Designing a helical minibinder for an EF-hand protein

A protein surface that mixes nonpolar patches with charged side chains poses a double problem: a binder must cover the oily parts closely without burying charges that have no partner. The target here, a eukaryotic EF-hand domain-containing protein, presented such a surface to a three-helix binder of 76 residues.

Target sequence: KKPAGQNAKSKKSGPKLELTEEQKQEIKEAFDLFDTEGTGTIDTKEIKVAMRALGFEPKKEEIKKMIADIDKEGTGRLDFNDFMTLMTSKMNEKDYKEEIMKAFRLFDDDETGKISFKNLKRVAKELGENLTDEELQEMIDEADRDGDGEINESEFFRIMKKTSLY

Starting binder: PSPKEKAQRKYRRIAKMKLKGLEKYAKKYGTDNPVIKLMVKTVLKKLKKFIKNPGSKQEIYDLAEAAQALMLLLAN

The predicted pose of the binder on its target:
Amino acid sequence: KKPAGQNAKSKKSGPKLELTEEQKQEIKEAFDLFDTEGTGTIDTKEIKVAMRALGFEPKKEEIKKMIADIDKEGTGRLDFNDFMTLMTSKMNEKDYKEEIMKAFRLFDDDETGKISFKNLKRVAKELGENLTDEELQEMIDEADRDGDGEINESEFFRIMKKTSLY
Amino acid sequence: PSPKEKAQRKYRRIAKMKLKGLEKYAKKYGTDNPVIKLMVKTVLKKLKKFIKNPGSKQEIYDLAEAAQALMLLLAN
């Protein structure tokens, strides 16, 4: 039974800082990768790798401060509740645009800052997809507002947000 | 096991986790966006290749970041 007063019936703006159940499960799975003995704790030395598995790129000073804030007694261990709290904070800090750009970089293997017809055709061929040249060109044409035959970062971002004018 | 072998086991486990997660999101949410579809298929294939023949630490970190980004996009 829930303690009284913890369920906010306040009708305030929604809980923007709460993660979805799927996100919580992802964090649990990352934690469990390093809790190999099932103790409910992980070595604080594993924090960086666990965060990288969740798609973060923490700096040394960030990690150092996180450990200092949580492991005040110097046990060298981090429990799941502390890990969940840390990851929730980090996920709420994510810039949606920056996350999209991580995917862009995978396609821009030439590092030109643009996704070309050649890039898309290479990827489709590697995947064994039966996309015709016409279909590939349609993907580019839908995005390519400046007519240069390539998809720049801005155009890519627009496609990914589904904000185009149809 | 050597330090290299221990690291490869860890990276392989990360790759398996991200493969499973991205497959789950792609199946659950789907998308009509052909670029997102192609990116999801690309990352899934790269993760499968990594599991069979693990590469560098940087490679799996990059794949994990891309997989997480796509899962976020699929869910939104």
């Amino acid at each position: 039974k829930k303690p009284a007063g913890q369920n906010a019936k306040s009708k305030k703006s929604g809980p923007k800082l709460e993660l979805t159940e799927e996100q919580k499960q992802e964090i649990k799975e990352a934690f469990d990768l390093f809790d190999t003995e099932g103790t409910g704790t992980i070595d604080t030395k594993e924090i960086k790798v666990a965060m990288r598995a969740l798609g973060f790129e923490p700096k040394k000073e960030e990690i150092k401060k996180m450990i200092a804030d949580i492991d005040k007694e110097g046990t060298g261990r981090l429990d799941f509740n502390d890990f969940m709290t840390l990851m929730t904070s980090k996920m709420n800090e994510k810039d949606y645009k920056e996350e999209i750009m991580k995917a862009f970089r995978l396609f821009d293997d030439d590092e030109t800052g643009k996704i070309s017809f050649k890039n898309l055709k290479r990827v489709a061929k590697e995947l064994g997809e039966n996309l015709t040249d016409e279909e590939l060109q349609e993907m580019i044409d839908e995005a390519d507002r400046d007519g240069d035959g390539e998809i720049n970062e801005s155009e890519f971002f627009r496609i990914m947000k589904k904000t185009s004018l149809y | 096991p050597s330090p290299k072998e221990k690291a490869q086991r860890k990276y392989r486990r990360i790759a398996k986790m991200k493969l499973k997660g991205l497959e789950k999101y792609a199946k659950k949410y789907g998308t009509d966006n052909p670029v997102i579809k192609l990116m999801v298929k690309t990352v899934l294939k790269k993760l499968k290749k990594f599991i069979k023949n693990p590469g560098s630490k940087q490679e799996i970190y990059d794949l994990a970041e891309a997989a997480q980004a796509l899962m976020l996009l699929l869910a939104n």

Nothing was measured in a lab: all structures were computed, and each effect was judged by how a structure prediction model scored the interface. Every mutant was made from the best design so far, and swaps always refer to binder residues.

1. V35M increased predicted affinity and was kept. In helix 2, valine had touched target M139 and I159, whereas methionine reached F107, L120, M139 and M160. The longer, flexible side chain probably filled this hydrophobic pocket more completely.

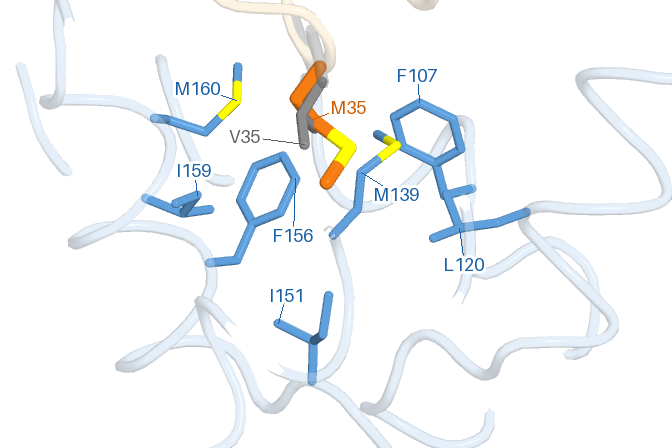
V35M beside target F107, M139 and M160, with the old side chain in gray, the new one in orange and target residues in blue. Only one of the repeated predictions is pictured each time, with dashes for its possible hydrogen bonds; the discussion ignores those that don't recur across predictions.

2. K10Q with E65V gave a poorer predicted binder and was dropped. In helix 1, glutamine lost the lysine's salt bridge to target E46. In helix 3, valine removed a like charge near target E57 but gave up salt bridges to K102 and R105. Either loss could have been responsible.

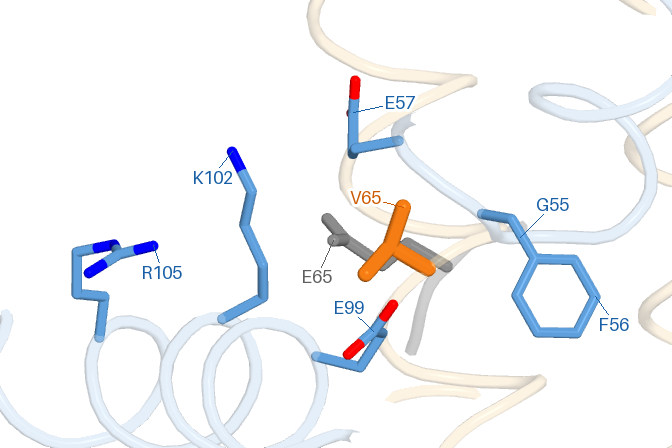
E65V with target E57, K102 and R105.

3. R13M with Y61D scored far below the best design so far and was discarded. R13 had lain against target L33 and hydrogen bonded to its backbone, while Y61 had rested on target R52. The mutant could not be placed reliably, so its contacts offered no explanation.

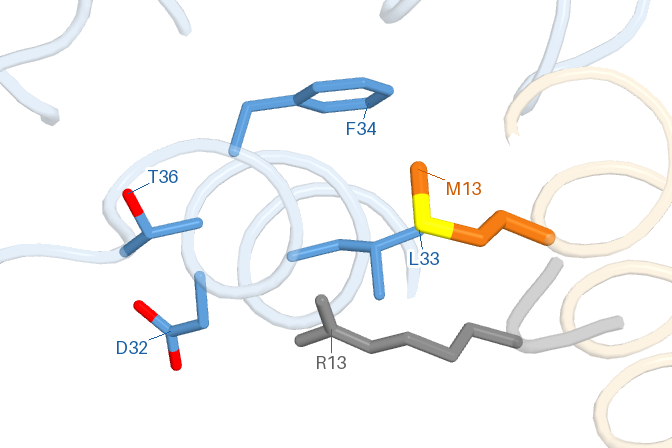
R13M with target D32, L33 and F34.

4. A64G was predicted to be strongly deleterious and was rejected. The alanine methyl had fitted against target A53, and glycine made no consistent contact. Glycine also favors helices less, so both the fit and helix 3 itself may have suffered.

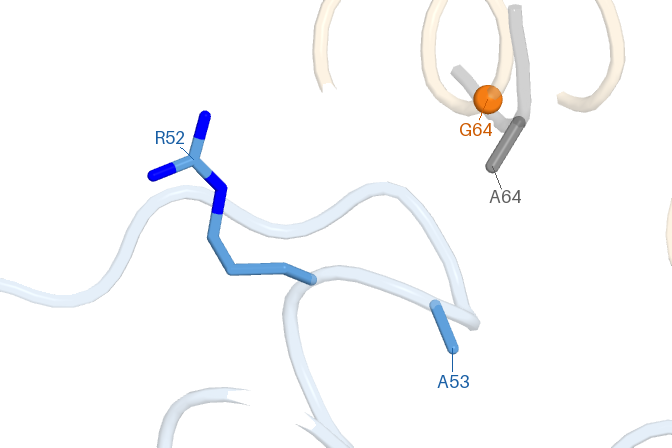
A64G with target R52 and A53.

5. Y25L was inferior by the score and was not kept. This helix 1 tyrosine had lain across target E22 and E26, hydrogen bonding to the latter. Leucine touched only E22, which suggested that the acidic patch preferred a ring with a polar tip to a plain hydrocarbon.

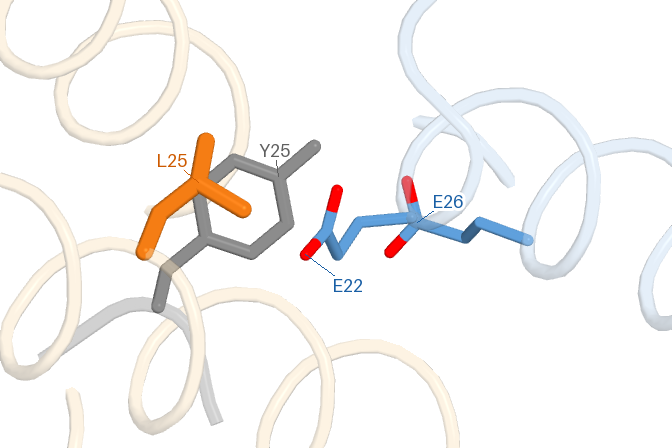
Y25L with target E22 and E26.

6. K10I decreased predicted affinity and was set aside. Isoleucine still met target F34 but could not pair with E46. Lysine had served both, through its methylene chain and its charged end, and the missing charge would also fit the earlier result with glutamine.

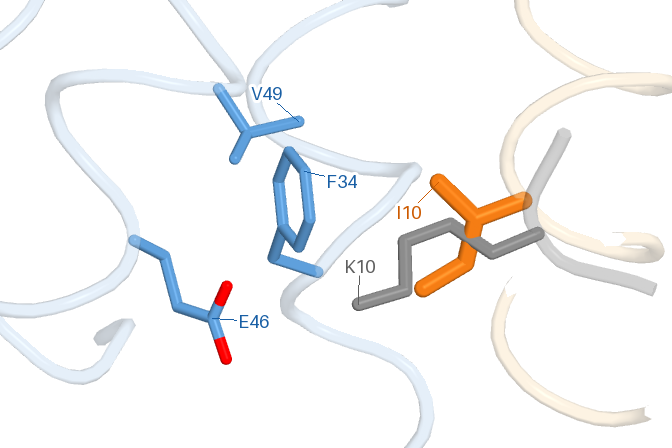
K10I with target F34, E46 and V49.

7. N33M with A69K made a much poorer predicted binder, and neither was retained. In the binder's loop, methionine traded a hydrogen bond to the target I159 backbone for contacts with I159 and K162. In helix 3, lysine pressed against target Y96, E99 and I100 where alanine had made little contact. Crowding was possible, but the two effects could not be separated.

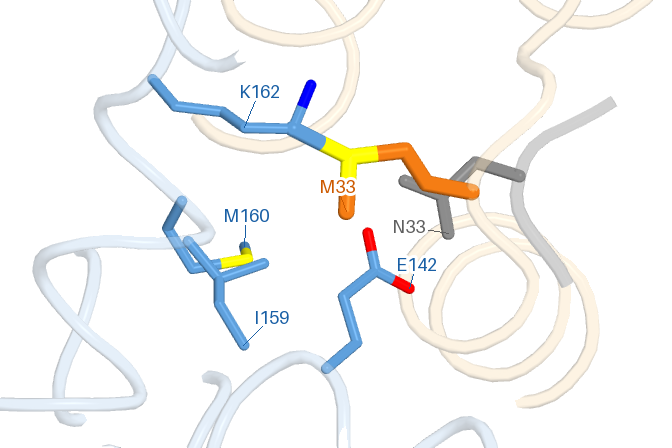
N33M with target E142, I159 and K162.

8. L38H scored below the best design so far and was dropped. Leucine had nestled among target F107, V123 and L127, and histidine kept only the first two. A polar ring was probably a poor match for this oily surface facing helix 2.

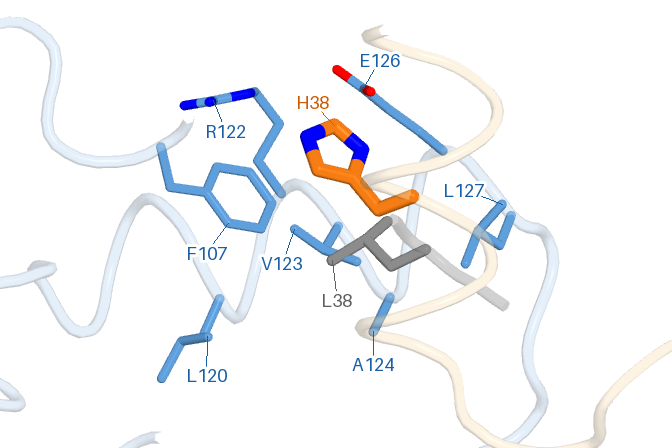
L38H with target F107, V123 and L127.

9. L73I was predicted to be beneficial and was carried forward. Near the end of helix 3, the side chain held on to target I100 but exchanged Y96 for M160. Since the two residues are isomers, the gain probably came from shape, with earlier branching suiting this nonpolar spot.

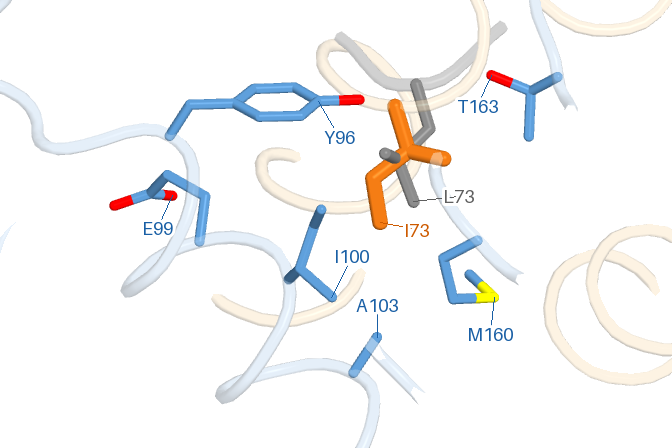
L73I with target Y96, I100 and M160.

10. With L38M, L72A and I73V together, predicted affinity fell sharply, and all three were discarded. M38 lost target L127 but added A124, L131 and M139. The shortened residues 72 and 73 lost target E99 and I100, respectively. Thinner packing by helix 3 was a plausible cause, though no swap was tested alone.

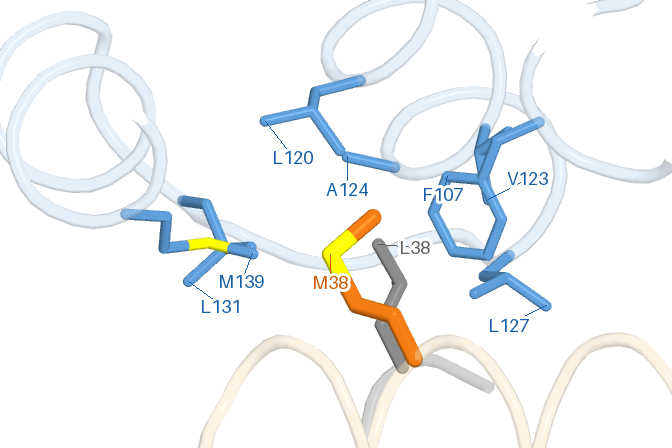
L38M with target F107, V123, L127, L131 and M139.

11. A64P was far inferior by the score and was rejected. Like glycine, proline failed to maintain the contact with target A53, and it lacks the amide hydrogen needed within a helix. Both results pointed to a small, helix-favoring residue here.

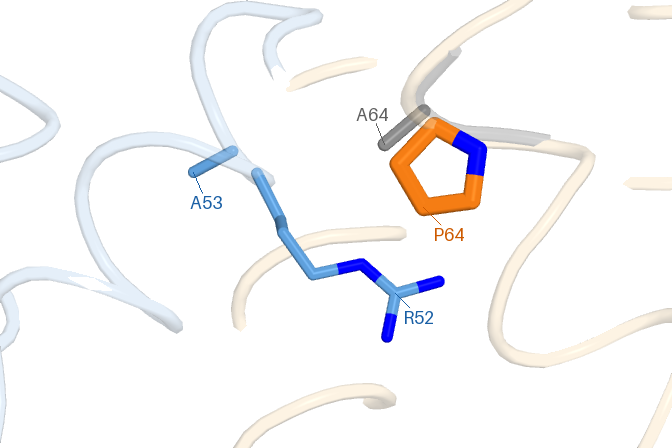
A64P with target R52 and A53.

12. K45M with Y61D was predicted to be highly deleterious and was not kept. In helix 2, methionine stayed on target L127 but lost the lysine's hydrogen bond to the E126 backbone. D61 gained a salt bridge to target R52, while binder K10 lost its contacts. Both mutants containing Y61D fared badly, which cast suspicion on that swap without isolating it.

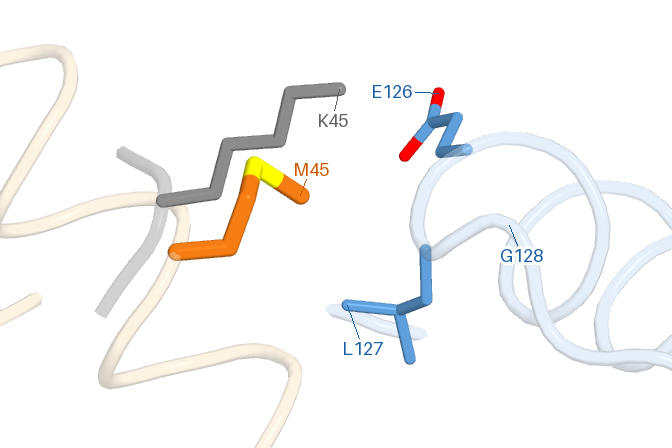
K45M with target E126, L127 and G128.

13. Q68V yielded a poorer predicted binder and was dropped. Valine preserved the contacts of helix 3 with target L54 and G55 but lost the hydrogen bond to E26. A short, branched, nonpolar residue seemed less suited to this partly polar site.

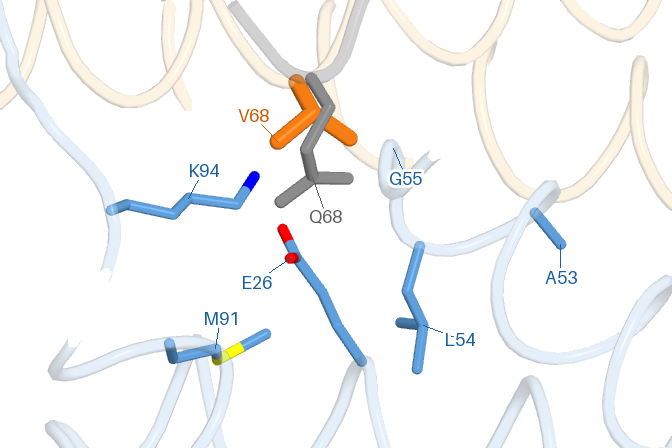
Q68V with target E26, L54 and G55.

14. I73Q greatly decreased predicted affinity and was discarded. Glutamine still touched target M160 but no longer I100. Its amide probably gave up water without finding a partner on this hydrophobic surface.

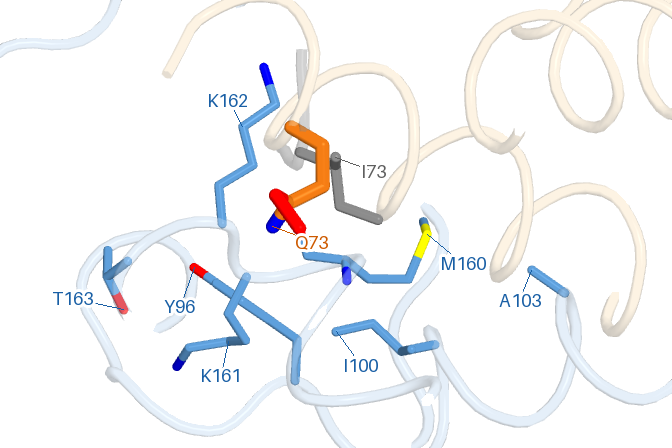
I73Q with target I100, A103 and M160.

15. Y29T scored below the best design so far and was not retained. At the end of helix 1, tyrosine had both leaned on and hydrogen bonded to target E22. Threonine also has a hydroxyl, but it made no lasting contact, apparently being too short.

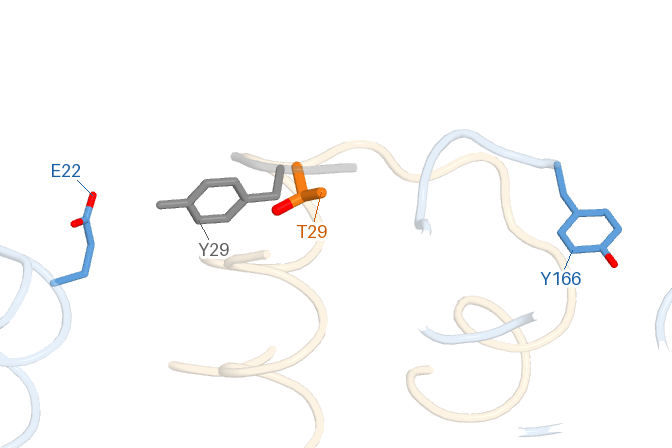
Y29T with target E22 and Y166.

16. K18Q with N33Q was predicted to be neutral, so the best design so far stood. Q18 preserved the hydrogen bond from helix 1 to the target A53 backbone, while Q33 lost the one to I159. Unless the swaps offset each other, neither the lysine's charge nor that loop bond mattered much.

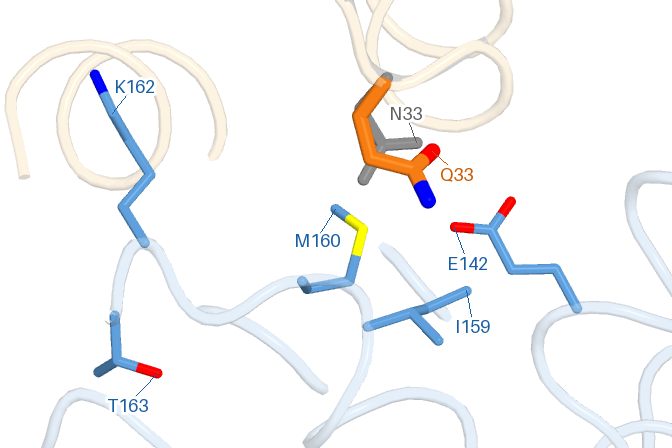
N33Q with target E142, I159 and M160.

17. K18R with K24R gave a better predicted binder, and both were kept. R18 retained the bond to the target A53 backbone, touched L54 and formed a salt bridge with E26. R24 paired with target E26 and E29, where lysine had made no regular contact. Arginine's reach and broad guanidinium group probably suited this acidic patch, although binder Q68 lost its own bond to E26 and neither swap could be credited alone.

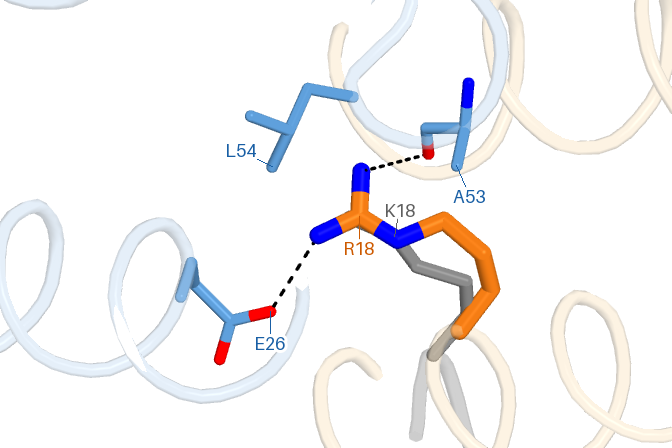
K18R with target E26, A53 and L54.

18. A66D, Q68R and L70V together were superior by the score and were adopted. R68 lay along target G55 and F56, where glutamine had touched L54. D66 only grazed target K102 and L106, and V70 only L106. Contacts of binder R18, M35 and L38 shifted too, so the gain could not be assigned to one swap.

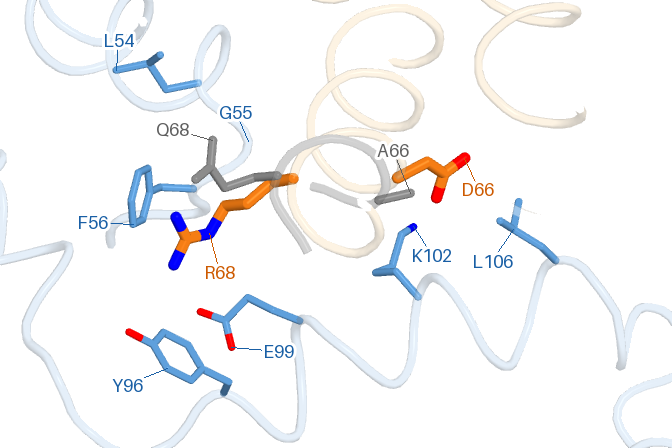
Q68R and A66D with target G55, F56, K102 and L106.

This last mutant was the best overall. Carrying K18R, K24R, V35M, A66D, Q68R, L70V and L73I, it scored far above the starting design, and its interface was predicted with confidence.

Final binder: PSPKEKAQRKYRRIAKMRLKGLERYAKKYGTDNPMIKLMVKTVLKKLKKFIKNPGSKQEIYDLAEDARAVMLILAN

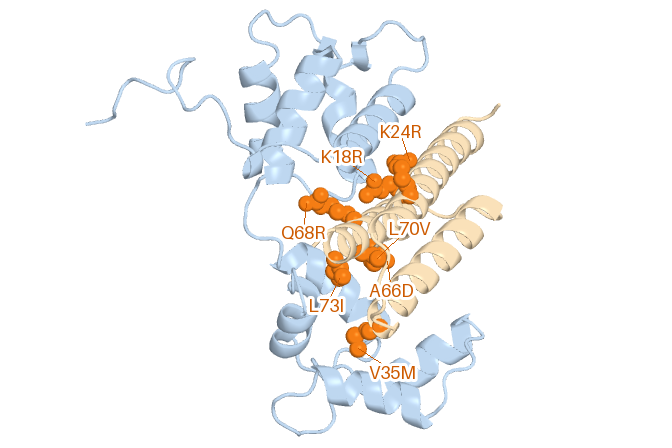
The final complex, with the target in pale blue, the binder in pale orange and side chains that differ from the start as orange spheres.

The predictions favored well-fitted nonpolar side chains against the target's hydrophobic surface: methionine at binder position 35 near F107 and M160, leucine at 38 near F107 and L127, and isoleucine at 73 against I100 and M160. Binder M17 and M39 also made broad nonpolar contacts, but were never varied. Position 64 called for alanine against target A53.

Acidic target residues were best met by long side chains with polar or positive ends: binder K10 for E46, Y25 and Y29 for E22 and E26, and arginines at 18 and 24, supported only as a pair, for E26 and E29. Arginine at 68 and retention of E65 and Y61 were likewise supported only by combined swaps. The changes to avoid, by these predictions, were polar residues at 38 or 73, glycine or proline at 64, valine at 68, loss of the charge at 10, and shorter replacements for the helix 1 tyrosines at 25 and 29.